User: The target is dihydrofolate reductase from Bacillota, the enzyme that reduces dihydrofolate to tetrahydrofolate. What site does this antibody Fv face?

Target: MKNLYMIVAMTEKTRAIGKNNDMLYHLPEDLKYFKQTTQGHTIVIGYNTYMSFPKRPLPNRKNIVLTRKNRVIEGVEILHSIEEVLDYAKVHSEEQIFICGGDTIYEQFMPYVSKLYLTVIEEETPVEAEAFFPEVDTDVWKKTEENPSKEWNGTTPNYTFTVWEKR

Starting Fv: VH: EVQLQQSGAELVRPGALVKLSCKASGFTVSSHYLHWVKQRPEQGLELIGWIRASIRQIIYDPKFQDKASITADTSSNTAYLQLSSLTSEDTAVYYCARLAMFGYLYWGQGTTLTVSS VL: DIKMTQSPSSMSASLGESVTITCKASRDISDALSWYQQKPWKSPKTLIYYADDLADGVPSRFSGSGSGQDYSLTISSLESDDTATYYCLQDYNLIFTFGSGTKLELK

Predicted structure:
């Protein structure tokens, strides 16, 4: 799908990500990058990850929550399957659609997305994590942008903004 | 619901040691950044330090490096601030706070510490 | 160590007026700034986080603005309940620093 993307922050060695209502690291420049990149566009997010946000829905973008259960959330479109998201993307071909997790959502959408926005976190010692981003097969994916964050903030690991596209 | 319940007010003598507690509910204390903040009257707010046990990190503001000890107990879901060699300068309200996405802070109700001879 | 310079230190204003409080960071903090209201004997209450995001349950007459090093909190149409001390906080790094506070009183 040309208009379907993923966006995530993950650790370099283990591809660890936050799970449910937990962020793995506090990365203000990555949060700004996320906000700017998705603003004015559509996000697709799993129910538990959505409920972890301090403000819901995320402002200035369309929020789609993916859940198998019958739910009604004010200000949010509910979709129930991958197929419904793919149909939405097909009908709304002018929209840019960002898959924002959690972990099972990333795995399910990996075959269908055309672009990956990966913030890659360098850490000395892998943290204990319960959730991981899917393997990025470099035979399928080509890194097209790489922008290291040069401002070490003194309290969090270094990281690099990367963009990947299918070969 | 995220809540931080702090221990009750303390009245202690100079030179003593005190251990303040911050019990978390609605989240696992070890899996989040938990900050301790000091507020003296008319001095405003200042960070003491923070802990995130899941990544085995504890950081102190340099001026509290030799004053404070921050720990967390996963089994009781409680964070602790220990203050040593107490002086009148340590008389303050102490807050714990949990950092969430986008820099949102959940605050405890505060613990008043009075150091008096 | 990121210094936050908050001004003014105190102010008086009338019901219905609009007031603005400013914070300047000693470096670019990438919108990692929040605003807190504190009433006597109470813990701080989040008003604004991430420069301009309004916390749930906070009236829309509170607004945040700014970027880079310069940030503002605006309170439009002041109400009696707004009498408090206001602080900014940077979370660009986890060694938080706070503005010195602004005590707002109604005339």

Advisor: It faces a helix and nearby loops, where target Leu31, Phe34, Phe53 and Pro54 offer nonpolar surface beside Lys32, Lys35 and Lys55. Binder residues carry HC or LC for heavy or light chain, and numbering is sequential along each chain. All structures and outcomes here come from modelling, with no experimental check. Each mutant is compared with the template, the best design so far.

User: What does HC S54T do?

Advisor: Computed binding stays about level. In CDR-H2, HC Ser54 has no lasting target contact, and threonine only grazes target Val127 and Glu128, so its extra methyl seems to add little. The template keeps serine.

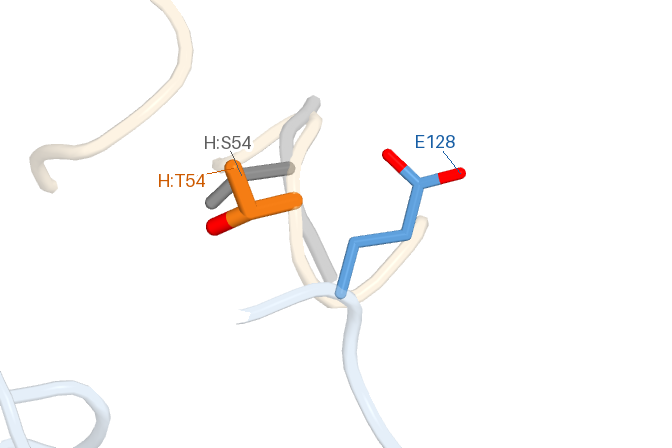
HC S54T is shown with the old side chain in gray, the new one in orange and target Glu128 in blue. Dashes in these pictures mark polar contacts in a single prediction; only those that persist from model to model count as bonds in the text.

User: And HC S31R, in CDR-H1?

Advisor: It is predicted to be harmless, with no real gain. Serine brushes target Asp22, whereas arginine forms salt bridges with Asp22 and Glu130. The cost of desolvating these charges may cancel their attraction. The substitution is not kept.

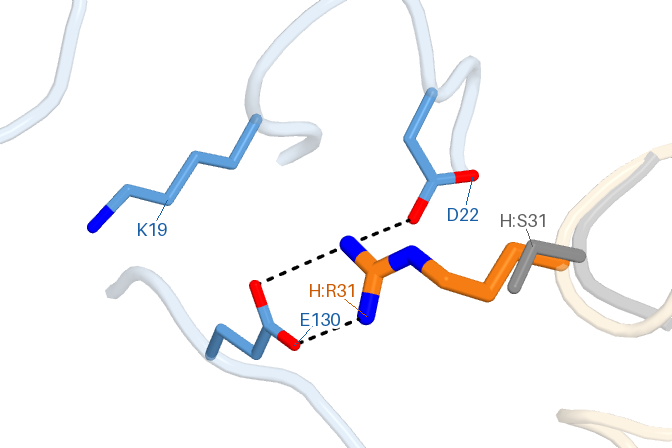
HC S31R appears with target Lys19, Asp22 and Glu130.

User: What about HC R52K with HC F102W?

Advisor: Computed binding goes up, and this mutant becomes the template. In CDR-H2, lysine retains arginine's hydrogen bonds to the backbone of target Met23 and Leu24 but loses the Asp22 salt bridge. In CDR-H3, phenylalanine rests against target Leu31, Phe34 and Leu58. Tryptophan also reaches Lys35, Phe53 and Pro54, and hydrogen-bonds to the Leu31 backbone. Its larger ring and NH donor plausibly help, though neither substitution is tried alone.

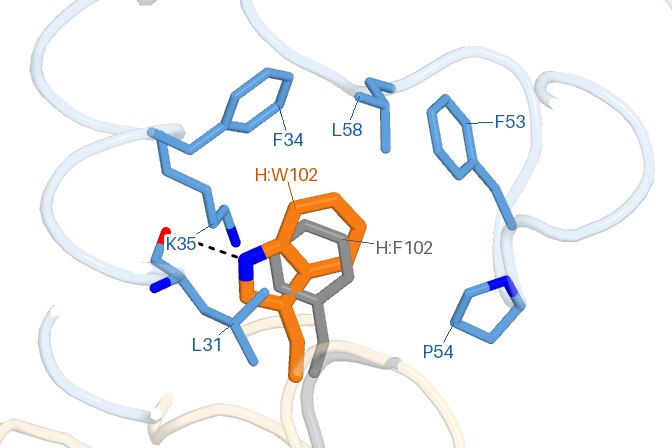
HC F102W is shown among target Leu31, Phe34, Lys35, Phe53, Pro54 and Leu58.

User: How does HC I55L fare?

Advisor: The prediction is neutral, so the template stands. Both isomers lie against target Tyr25 and Val127, suggesting that this CDR-H2 position accepts either branching pattern.

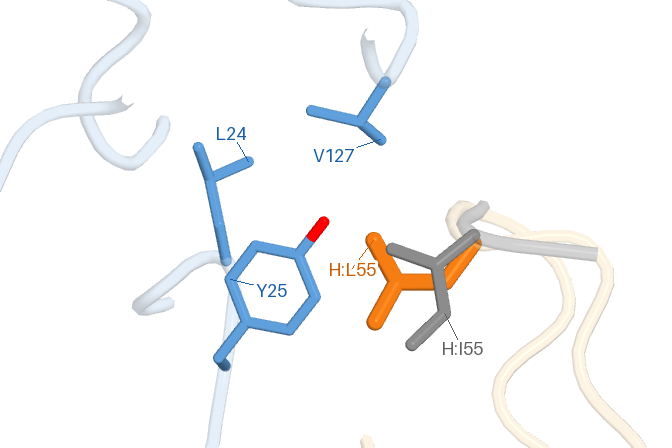
HC I55L appears with target Leu24, Tyr25 and Val127.

User: What happens with LC Y50E, in CDR-L2?

Advisor: This substitution is predicted to be helpful and joins the template. Tyrosine leans on target Lys32 and Lys35, while glutamate contacts Lys35 and hydrogen-bonds to it through its own backbone. Elsewhere, LC Asp28 gains a salt bridge with target Lys150, and HC Met101 reaches target Leu31. A negative charge probably suits this lysine-rich patch, although the glutamate shows no salt bridge itself.

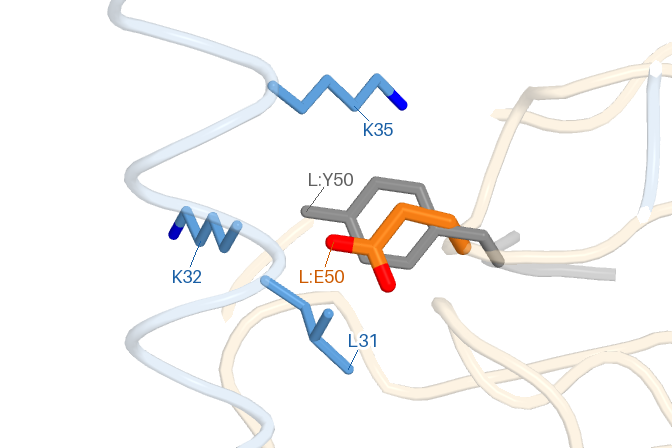
LC Y50E is shown with target Leu31, Lys32 and Lys35.

User: And HC I55L together with HC A100T?

Advisor: Computed binding goes down, and the pair is dropped. HC Leu55 preserves the contacts with target Tyr25 and Val127. In CDR-H3, alanine sits against target Pro54, but threonine merely skims Met23, and HC Met101 and HC Trp102 both lose target Leu31. Since HC I55L alone is neutral on the previous template, the likelier cause is the branched threonine displacing the loop.

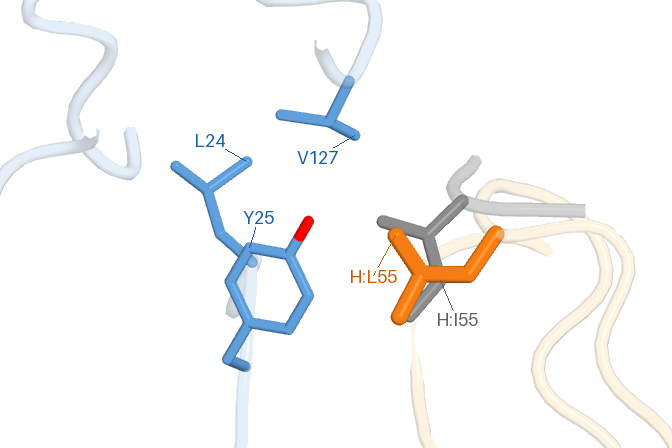
This mutant's HC I55L is shown with target Leu24, Tyr25 and Val127.

User: What does HC S54T do on the current template?

Advisor: Computed binding again hardly moves. Serine lightly touches target Lys19 and Glu128, and threonine settles against Lys19 without evident benefit. Serine stays.

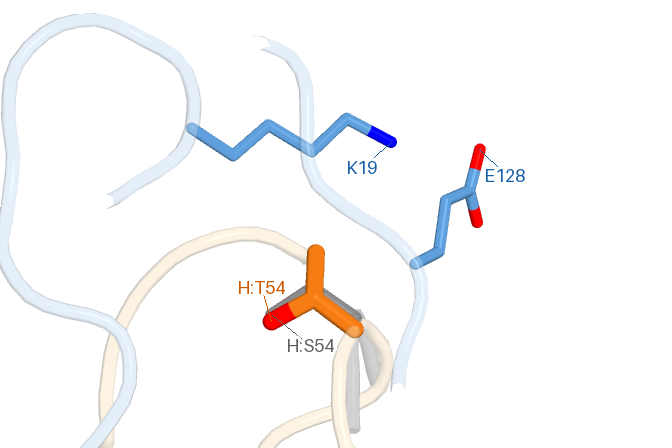
HC S54T appears with target Lys19 and Glu128.

User: How about HC G103L with HC Y104H, both in CDR-H3?

Advisor: The pair is predicted to be very harmful and is discarded. Glycine only grazes target His26, while leucine presses against His26 and Leu31. Histidine keeps little of tyrosine's contact with target Pro54. Nearby, HC Met101 loses target Met23 and Leu31, and HC Trp102 loses its hydrogen bond to the Leu31 backbone. Leucine may crowd its neighbors or disfavor a loop shape that glycine allows, but its effect cannot be separated from the histidine's.

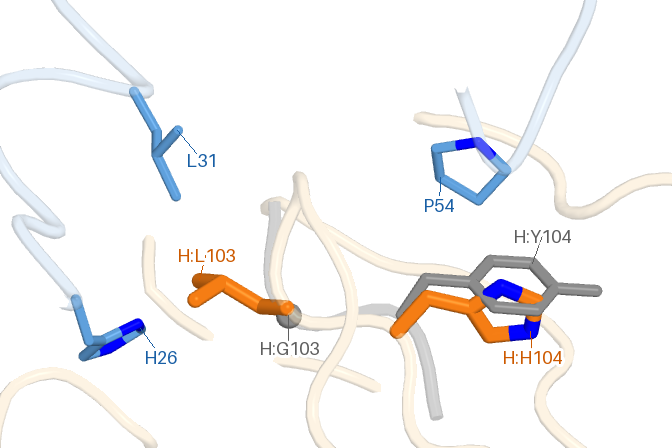
HC G103L and HC Y104H are shown with target His26, Leu31 and Pro54.

User: And HC S31R on this template?

Advisor: It is predicted to make little difference and is left out. Serine's hydrogen bond to target Asn20 gives way to contact with Asp22 and a salt bridge with Glu130, apparently an even trade.

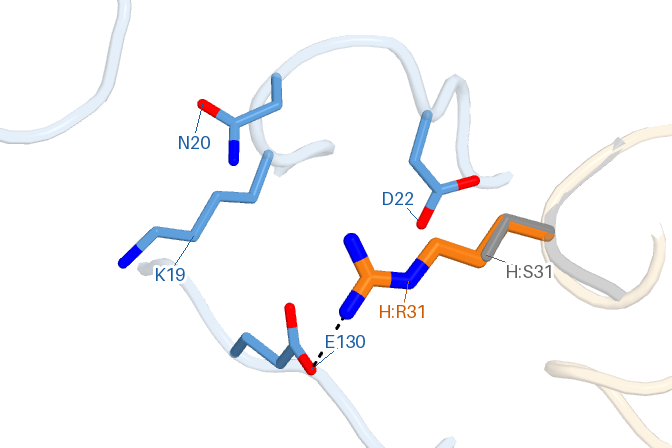
HC S31R is shown with target Lys19, Asn20, Asp22 and Glu130.

User: What comes of LC Y49W with LC Y92K?

Advisor: Computed binding goes down sharply, so both tyrosines stay. In the framework, LC Tyr49 brushes target Lys55, and tryptophan makes fuller contact with Lys55 and Pro59. In CDR-L3, LC Tyr92 lies across target Pro28, Glu29 and Asn153, with hydrogen bonds to the last two. Lysine forms a salt bridge with Glu29 and touches Glu151, but gives up Pro28 and Asn153. The bridge between LC Asp28 and target Lys150 also disappears. A flexible, charged chain may be a poor replacement for the broad ring, though the tryptophan could share the blame.

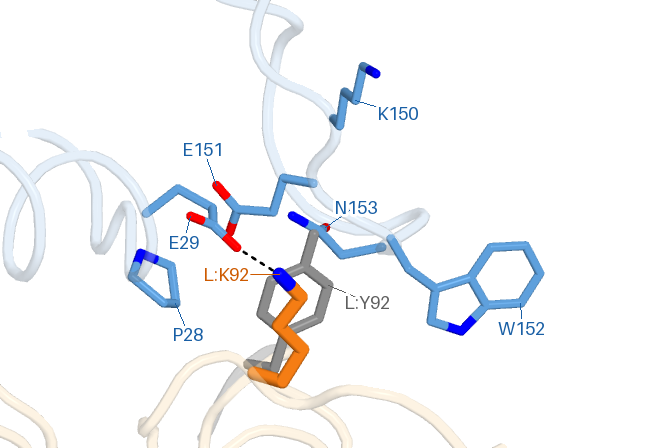
LC Y92K appears with target Pro28, Glu29, Lys150, Glu151, Trp152 and Asn153.

User: What about LC L54Q, in CDR-L2?

Advisor: Computed binding is essentially unchanged, and leucine remains. Both residues hydrogen-bond to target Lys55 through their own backbone, which probably explains why the side chain matters little.

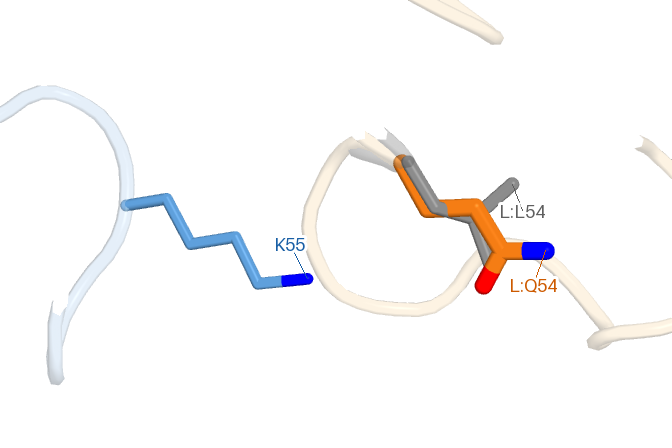
LC L54Q is shown beside target Lys55.

User: How does HC Y104I fare?

Advisor: This one is predicted to be harmless but no better, and is not adopted. Isoleucine rests on target Pro54 as tyrosine does, so an aromatic ring seems unnecessary. Gains elsewhere, including a salt bridge from HC Arg98 to target Asp22, may offset the contacts that CDR-H3 loses at target Leu31 and Phe34.

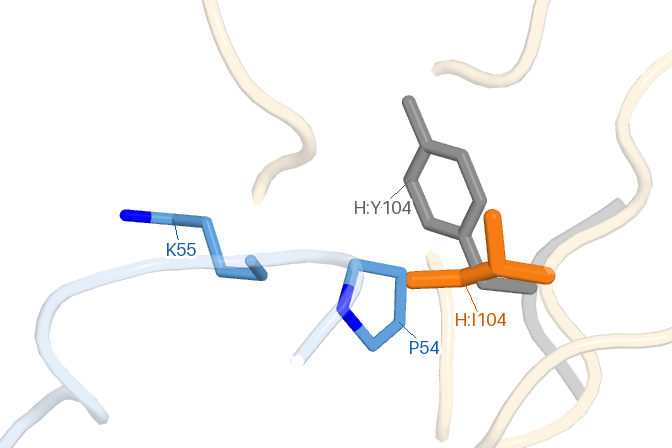
HC Y104I appears with target Pro54 and Lys55.

User: And HC M101I with LC D91K?

Advisor: Together they are predicted to be harmful, and the template stands. In CDR-H3, methionine reaches target Met23, Leu31 and Phe53, whereas the shorter, branched isoleucine meets Phe53 and Pro54. In CDR-L3, lysine keeps the backbone hydrogen bond to target His26 but lacks the one made by aspartate's side chain. HC Trp102 also loses its hydrogen bond to target Leu31. Either substitution could account for the decline.

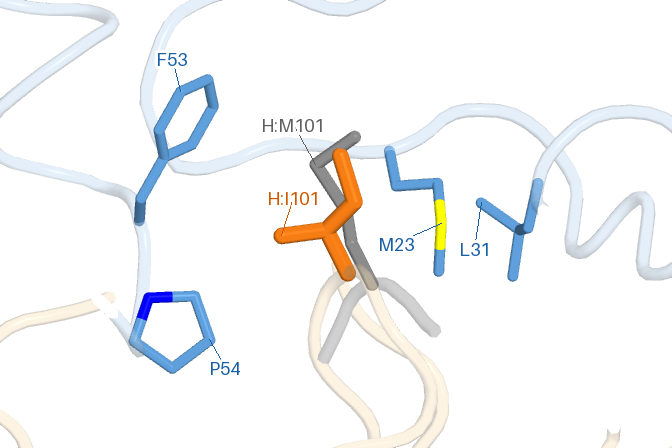
HC M101I is shown among target Met23, Leu31, Phe53 and Pro54.

User: What happens with HC K52P plus HC Y104R?

Advisor: Computed binding goes down, and neither is kept. Proline has no donor to replace lysine's hydrogen bonds to the backbone of target Met23 and Leu24, and makes no lasting contact. HC Tyr33 and HC Ile55 lose target Tyr25 too, which hints at a shift in the loops. Meanwhile, arginine scarcely reaches target Pro54, where both tyrosine and isoleucine sit well. Both substitutions may contribute.

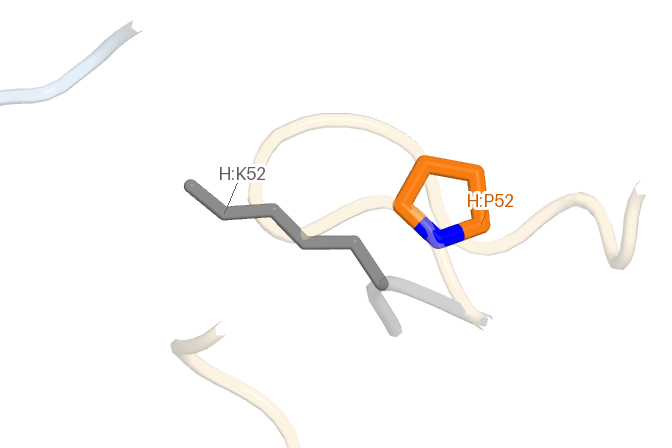
HC K52P is shown with the old binder laid onto the new pose and no target residue near enough to draw.

User: What about HC I55L with LC L94D?

Advisor: With this pair computed binding goes up, making it the new template. HC Leu55 again keeps target Tyr25 and Val127. In CDR-L3, LC Leu94 touches target His26, Thr155 and Thr156, with a hydrogen bond from its backbone to Thr155. Aspartate concentrates on Thr155, hydrogen-bonding to both its backbone and its side chain. LC Ser30 gains a hydrogen bond to target Lys150, although LC Tyr92 loses target Asn153. Because HC I55L alone is neutral earlier, the aspartate's polar contacts are a plausible explanation, but it is never tried alone and the gain belongs to the pair.

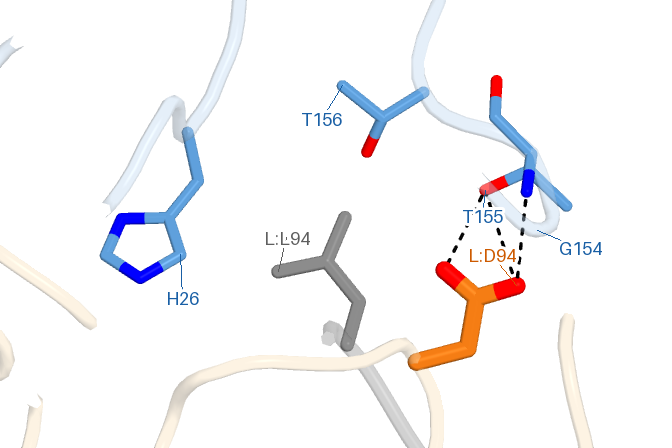
LC L94D appears with target His26, Gly154, Thr155 and Thr156.

User: And HC S31G with HC S54R?

Advisor: Computed binding holds steady, so both serines stay. Neither has a lasting target contact in this template. Glycine skims target Asp22 and Met23, and arginine forms a salt bridge with Asp22, while LC Ser30 loses its hydrogen bond to target Lys150. Once more, a new charge pair in this region seems to bring no net benefit.

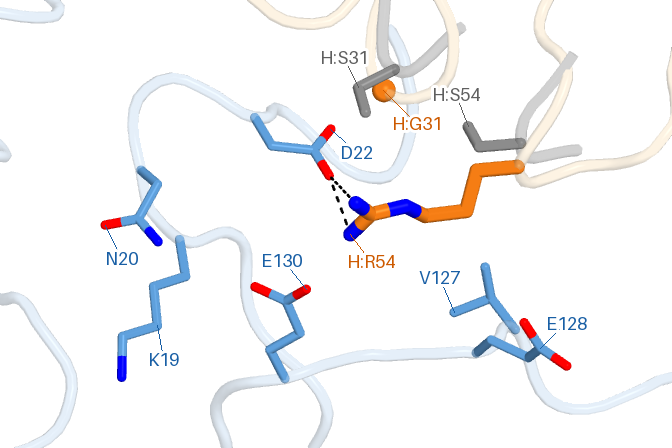
HC S54R and HC S31G are shown with target Lys19, Asn20, Asp22, Val127, Glu128 and Glu130.

User: Which design is best overall?

Advisor: It is the template carrying HC R52K, HC I55L, HC F102W, LC Y50E and LC L94D. Its computed binding is far above that of the starting Fv, and its interface is predicted with confidence.

Final Fv: VH: EVQLQQSGAELVRPGALVKLSCKASGFTVSSHYLHWVKQRPEQGLELIGWIKASLRQIIYDPKFQDKASITADTSSNTAYLQLSSLTSEDTAVYYCARLAMWGYLYWGQGTTLTVSS VL: DIKMTQSPSSMSASLGESVTITCKASRDISDALSWYQQKPWKSPKTLIYEADDLADGVPSRFSGSGSGQDYSLTISSLESDDTATYYCLQDYNDIFTFGSGTKLELK

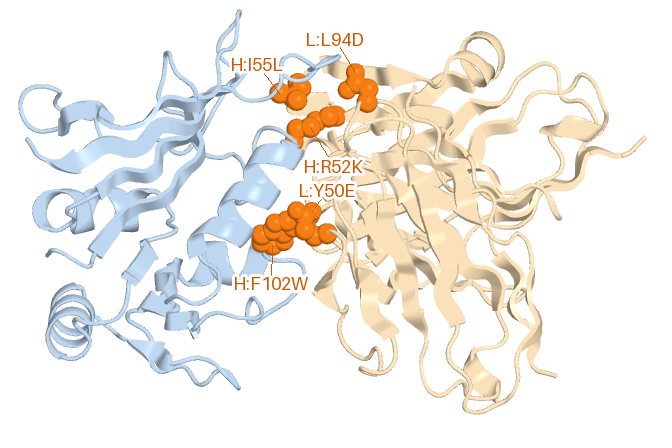
The whole final complex is shown with the target in pale blue, the binder in pale orange and the side chains that differ from the start as orange spheres.

User: What does this target want from a binder?

Advisor: The predictions favor a nonpolar CDR-H3, with a large aromatic at HC Trp102 against target Leu31, Phe34, Pro54 and Leu58, and flexible HC Met101 against target Met23, Leu31 and Phe53. Tyrosine or isoleucine at HC position 104 covers target Pro54. In CDR-H2, they favor a hydrogen-bond donor at position 52 and either leucine or isoleucine at 55.

On the light chain, they favor acidic residues, including LC Glu50, near target Lys32, Lys35, Lys55 and Lys150. LC Asp91 and LC Asp94 supply hydrogen bonds to target His26 and Thr155, respectively, while the ring of LC Tyr92 covers target Pro28 and Glu29.

They argue against extra bulk at HC positions 100 and 103, proline at HC position 52 and lysine at LC positions 91 and 92, although each warning rests on a paired substitution. New salt bridges from HC positions 31 and 54 bring no predicted gain.